# Designing an antibody Fv against Shewanella dihydroorotate dehydrogenase

Target sequence: MNTYGADWPEGAVIEMFGKRYKIAENLGRYGAVTSLEPNDDHFSARFFWEYGSDRAVLISTPNMPDGK

Starting Fv, numbered sequentially along each chain: VH: EVQLVESGGGLVQPGGSLRLSCAASGFTSDDDFIHWVRQAPGKGLEWVASILLETGKTSYADSVKGRFTISADTSKNTAYLQMNSLRAEDTAVYYCARERPYRSGYIVELSGFDYWGQGTLVTVSS VL: DIQMTQSPSSLSASVGDRVTITCRASQSVFDDLAWYQQKPGKAPKLLIYSVSTLQSGVPSRFSGSRSGTDFTLTISSLQPEDFATYYCQQSGDSILRSTFGQGTKVEIK

Predicted structure:
Amino acid sequence: MNTYGADWPEGAVIEMFGKRYKIAENLGRYGAVTSLEPNDDHFSARFFWEYGSDRAVLISTPNMPDGK
Amino acid sequence: EVQLVESGGGLVQPGGSLRLSCAASGFTSDDDFIHWVRQAPGKGLEWVASILLETGKTSYADSVKGRFTISADTSKNTAYLQMNSLRAEDTAVYYCARERPYRSGYIVELSGFDYWGQGTLVTVSS
Amino acid sequence: DIQMTQSPSSLSASVGDRVTITCRASQSVFDDLAWYQQKPGKAPKLLIYSVSTLQSGVPSRFSGSRSGTDFTLTISSLQPEDFATYYCQQSGDSILRSTFGQGTKVEIK
């Protein structure tokens, strides 16, 4: 069974709800993230990579070439 | 009702090994974390290791990393703590505990360790 | 590397007293703070999670609060069954990691 986002590495950048986050821990169907938004509030959240019709979008990973 | 029962404690020489078991009765879900927490005689609680049952993802306290391995067999509702290269300072009562995160919309919240076993005593002495 | 400093180490109190116990985190732990009660020879019992949410079955005389990185457990009117050791616990830096405070023993005066 393939689970959306379960293989995204720590340090990956994702976008969800128009905001960018860095993955701190990936626990499979969900993970812990820190906000990359300008106000630098160190927001710590844990959210599912999918919610209803919404899903996080992978922007980059620390080990992938630029342009992915 | 969830019950957790630890077993496998005992007396062991420094450098020895023991395997602890945490058998769950009642309901356990893949969503659950199982944690090991120890308490040396007369001392406070120390977190040791955790596992998320759904994925098998694990984490360890620095004091045990490389020597202890947490694992689970969800078909038996049992978690394990393999303890190798034991030292006198590992002497403690070892508890297993459950944590069930809950969903709040798209957010996952941690709920604390709501069920604990009775503990099993490990004594490391020459 | 979050440290939890719990104070006091012990206190003496009488039935009916208001008791407060404090944990200070060395850095932000957000809302990932829980409180436990432990009696001699028994496993810990969860009292409060997410700073201020009472676990099911826990009497309303227990409450939790925060100010910045300082967290407080309050027992509004101490009962005979409340003489125990209390621990705070954080999971704010990692879902899979925890740190306990060193404990506060509440004794009969």

All structures and effects on binding here are a model's predictions, not measurements.

## Light CDR1 and heavy CDR3

Q: Light Phe30 rests against target Ser44. What does F30T do to the starting design, the first baseline?

A: It is predicted to be harmless, and the baseline stays. Threonine only grazes Ser44, so the ring's contact seems to matter little.

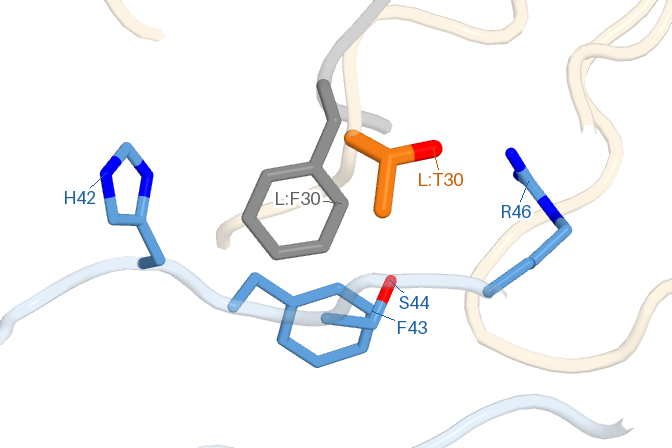
Light F30T beside target His42, Phe43, Ser44 and Arg46, with the old side chain gray, the new one orange and the target blue. The close-ups each come from a single predicted structure, whose polar contacts are dashed; the text follows the consensus of the predictions, so the two can differ.

Q: Heavy Gly105 just brushes target Tyr51. How does G105F fare?

A: It ranks about level and is not kept. The new ring lies against Tyr51, but that added contact brings no evident benefit.

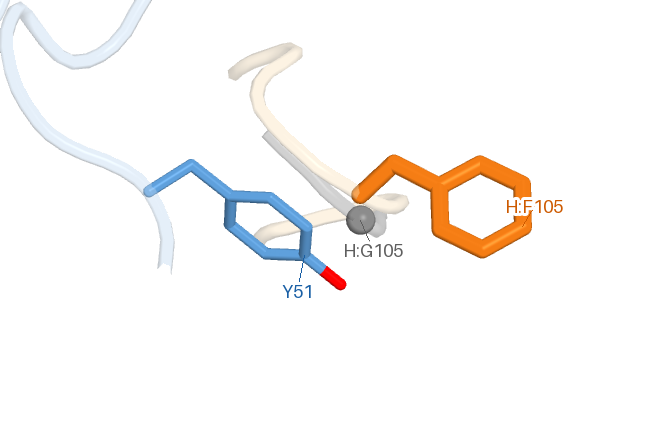
Heavy G105F with target Tyr51.

Q: Heavy Val108 touches target Tyr30, Arg46 and Phe48, and forms a backbone-to-backbone hydrogen bond with Arg46. What follows from V108Y?

A: The variant ranks far lower, and the model cannot place it confidently. Tyrosine is probably too bulky for a site where the two backbones lie so close.

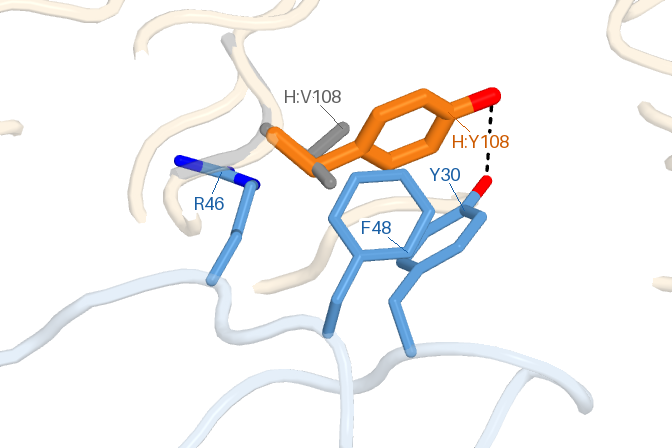
Heavy V108Y with target Tyr30, Arg46 and Phe48.

Q: Heavy Tyr106 sits against target Phe17, Phe47 and Tyr51, its backbone hydrogen-bonded to that of Phe48. What is the effect of Y106L?

A: Predicted affinity is lower. Leucine keeps the hydrogen bond and touches Met16, Phe17 and Tyr51, but loses Phe47. A flat ring likely suits this aromatic patch better than a branched side chain.

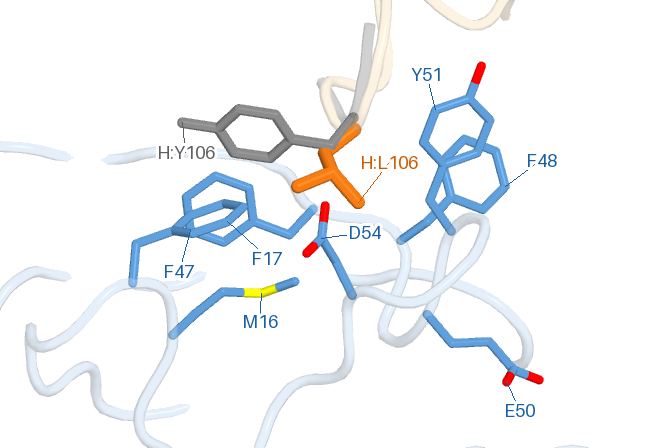
Heavy Y106L among target Met16, Phe17, Phe47, Phe48 and Tyr51.

Q: Heavy Tyr102 has no consistent contact with the target. What happens with Y102M?

A: The variant ranks higher and becomes the baseline. Methionine itself only grazes target Phe48. However, heavy Phe33 and Pro101 now reach target Tyr30, and heavy Arg103 hydrogen-bonds to the backbone of target Glu50, while heavy Leu110 eases off target Arg46. The benefit may be indirect, through a resettled loop.

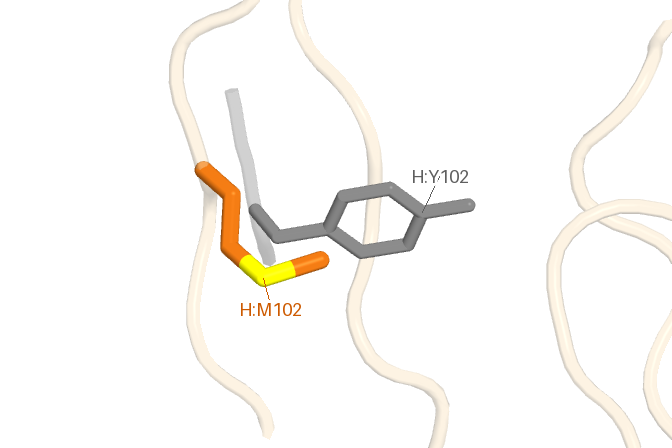
Heavy Y102M, with no target residue near enough to be drawn.

## Around target Leu27 and the Ser44–Phe48 strand

Q: Heavy Leu52 contacts target Leu27. Heavy Arg103 lies against target Phe48 and Tyr51, near Arg29, and bonds to the Glu50 backbone. How does L52R/R103P compare?

A: The calculation strongly disfavors it. Arg52 hydrogen-bonds to target Tyr30 and the Leu27 backbone, but brings a positive charge close to Arg29. Pro103 retains only the Phe48 contact. Repulsion, the lost Glu50 bond or proline's stiffness could each be responsible.

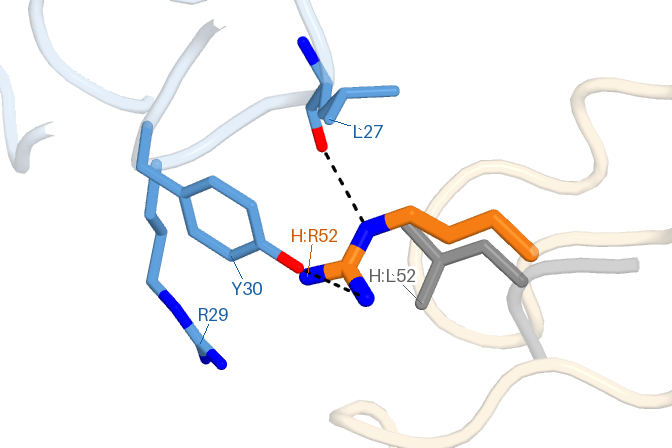
Heavy L52R with target Leu27, Arg29 and Tyr30.

Q: In the baseline, light Phe30 touches target Ser44 and Arg46. What does F30Y do?

A: The ranking hardly moves, so phenylalanine stays. Tyrosine also reaches target Ala45. With threonine tolerated too, this position looks permissive.

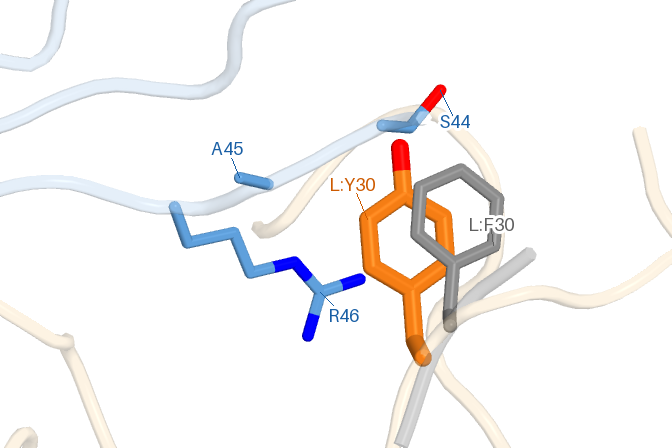
Light F30Y along target Ser44, Ala45 and Arg46.

Q: Heavy Tyr106 now contacts target Met16, Phe17, Glu50, Tyr51 and Asp54. What is predicted for Y106R?

A: The substitution is predicted to be harmful. Arginine still touches Met16, Phe17 and Tyr51 and hydrogen-bonds to the target backbone at Phe48 and Trp49, but heavy Phe33 and Pro101 lose target Tyr30. As with leucine, the missing ring may be the problem.

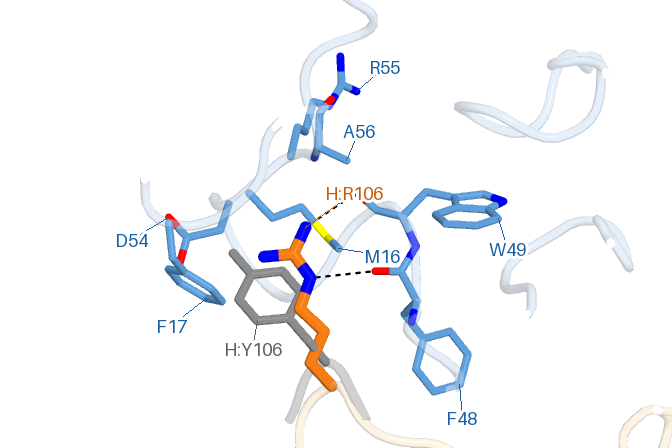
Heavy Y106R with target Met16, Phe17, Phe48, Trp49 and Asp54.

Q: Heavy Phe33, in CDR1, lies against target Leu27 and Tyr30. How does F33I rank?

A: Far lower than the baseline. Isoleucine makes no lasting target contact, and light Gly92 loses its backbone hydrogen bond to target Arg46. Although hydrophobic, isoleucine apparently lacks the ring's reach.

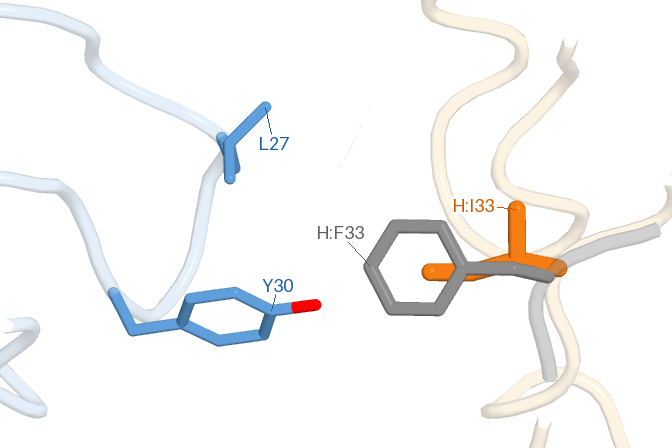
Heavy F33I with target Leu27 and Tyr30.

Q: Heavy Leu52 rests on target Leu27, and heavy Gly105 skims target Phe48 and Tyr51. What comes of L52I/G105A?

A: The pair is strongly disfavored by the calculation, which finds no reliable binding arrangement. Position 105 accepted phenylalanine in an earlier baseline, which casts some suspicion on isoleucine's different branching at 52, but neither substitution is tested alone.

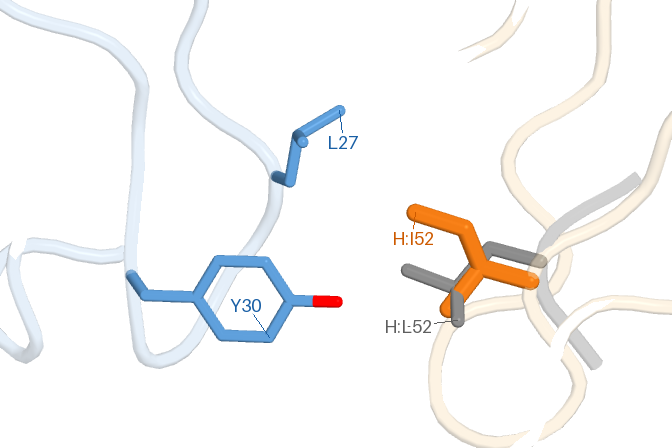
Heavy L52I with target Leu27 and Tyr30.

## Heavy CDR3 and the light-chain loops

Q: Heavy Tyr106 occupies the patch around target Phe17 and Tyr51, while light Val29 touches target Ser44. What does heavy Y106F/light V29K do?

A: Predicted affinity is higher, and both substitutions enter the baseline. Phe106 keeps tyrosine's contacts, suggesting that the hydroxyl is dispensable, and Lys29 still touches Ser44. The unchanged contacts do not explain the gain or show which substitution supplies it.

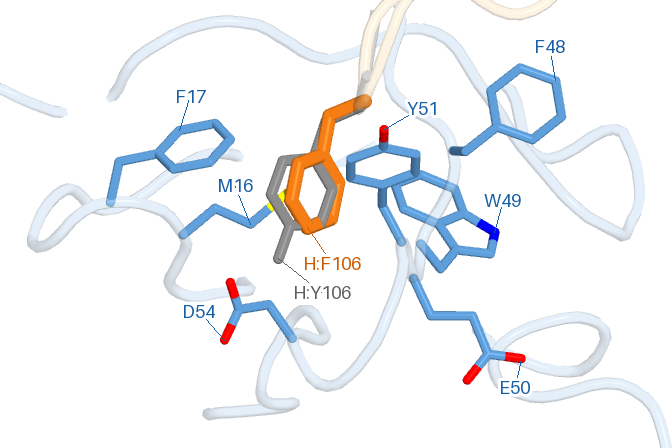
Heavy Y106F among target Met16, Phe17, Phe48, Glu50, Tyr51 and Asp54.

Q: Heavy Leu110 makes only glancing contact with target Arg46. How does L110F fare?

A: It ranks lower. The ring also just grazes Arg46, and heavy Pro101 loses target Tyr30. The extra bulk may disturb the loop.

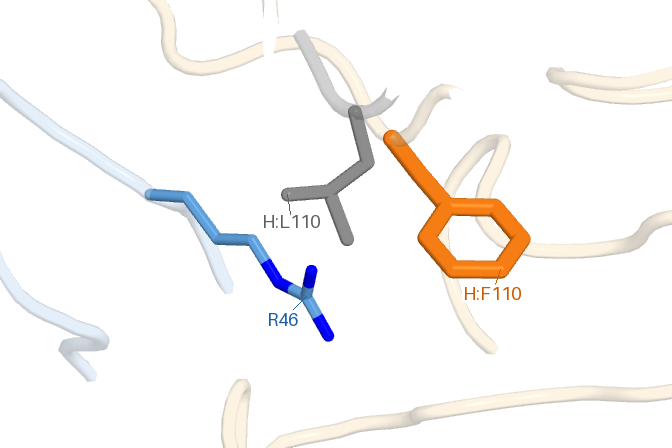
Heavy L110F with target Arg46.

Q: Light Asp32 lies against target Arg46 and forms a salt bridge with it. What follows from D32M?

A: It is predicted to be harmless but is not adopted. Methionine stays against Arg46, though light Gly92 loses its hydrogen bond there. Neighboring light Asp31 takes over the salt bridge, which probably compensates.

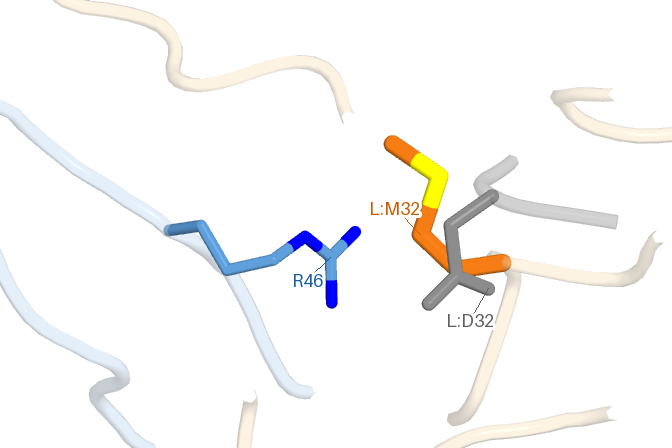
Light D32M with target Arg46.

Q: Heavy Arg103 touches target Phe48 and Tyr51 and bonds to the Glu50 backbone, while heavy Ile107 contacts target Phe47. What is the effect of R103F/I107Y?

A: The variant ranks about the same, leaving the baseline unchanged. Phe103 meets target Tyr30 and Phe48, and Tyr107 stays on Phe47. New aromatic contacts may offset the lost hydrogen bond.

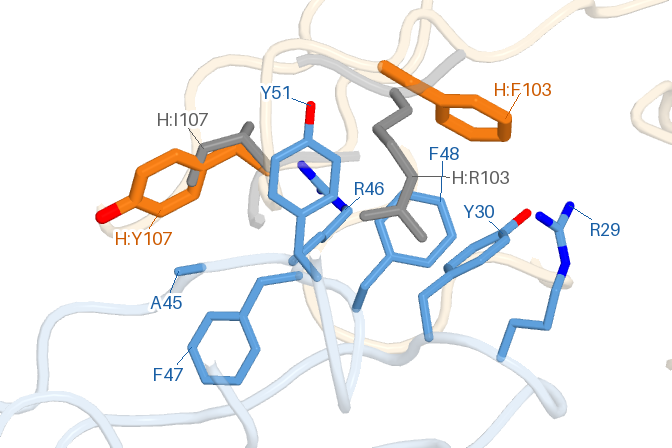
Heavy R103F/I107Y with target Tyr30, Phe47, Phe48 and Tyr51.

Q: Light Ile95, in CDR3, touches target Leu27, Tyr30, Gly31, Ala32 and Arg46, and its backbone hydrogen-bonds to Glu25. What does I95M do?

A: It is predicted to be helpful and is kept. Methionine retains all these contacts except Ala32, and light Phe30 gains target Ala45. A flexible, unbranched side chain may fit more comfortably, though the contacts alone do not establish why.

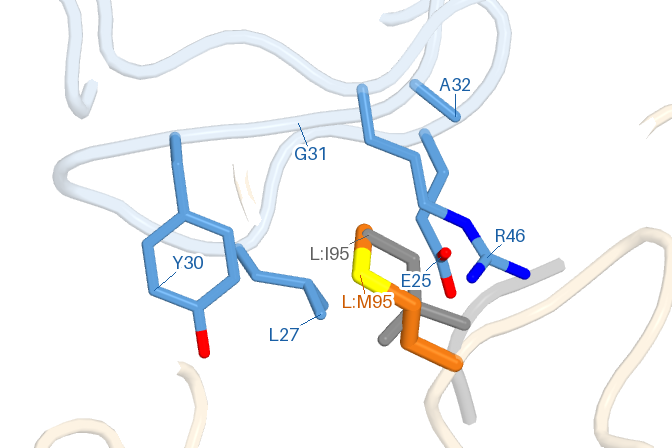
Light I95M with target Glu25, Leu27, Tyr30, Gly31, Ala32 and Arg46.

## The whole interface

The best design combines heavy Y102M/Y106F with light V29K/I95M. It ranks far higher than the start, and its interface is predicted with confidence.

Final sequence: VH: EVQLVESGGGLVQPGGSLRLSCAASGFTSDDDFIHWVRQAPGKGLEWVASILLETGKTSYADSVKGRFTISADTSKNTAYLQMNSLRAEDTAVYYCARERPMRSGFIVELSGFDYWGQGTLVTVSS VL: DIQMTQSPSSLSASVGDRVTITCRASQSKFDDLAWYQQKPGKAPKLLIYSVSTLQSGVPSRFSGSRSGTDFTLTISSLQPEDFATYYCQQSGDSMLRSTFGQGTKVEIK

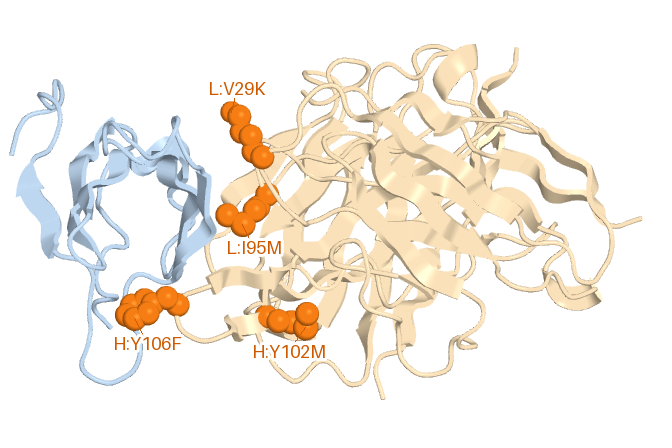
The final complex, with the target pale blue, the binder pale orange and the substituted side chains as orange spheres.

The predictions favor a heavy CDR3 whose backbone pairs with target Arg46 and Phe48, with a compact valine at 108 and an aromatic ring at 106 facing target Met16, Phe17 and Tyr51. Methionine is preferred to tyrosine at heavy 102, although it scarcely meets the target.

Around target Leu27, they favor hydrophobic cover from heavy Phe33 and light Met95, joined by heavy Leu52 and light Leu96. Acidic residues complement the target's arginines: heavy Asp31 and Glu54 pair with Arg29, and light Asp32, or Asp31 in its place, pairs with Arg46. Light 30 and heavy 105 appear more forgiving.

The predictions argue against bulky rings at heavy 108 or 110, against losing the ring at heavy 33 or 106, and, less certainly, against replacing heavy Leu52.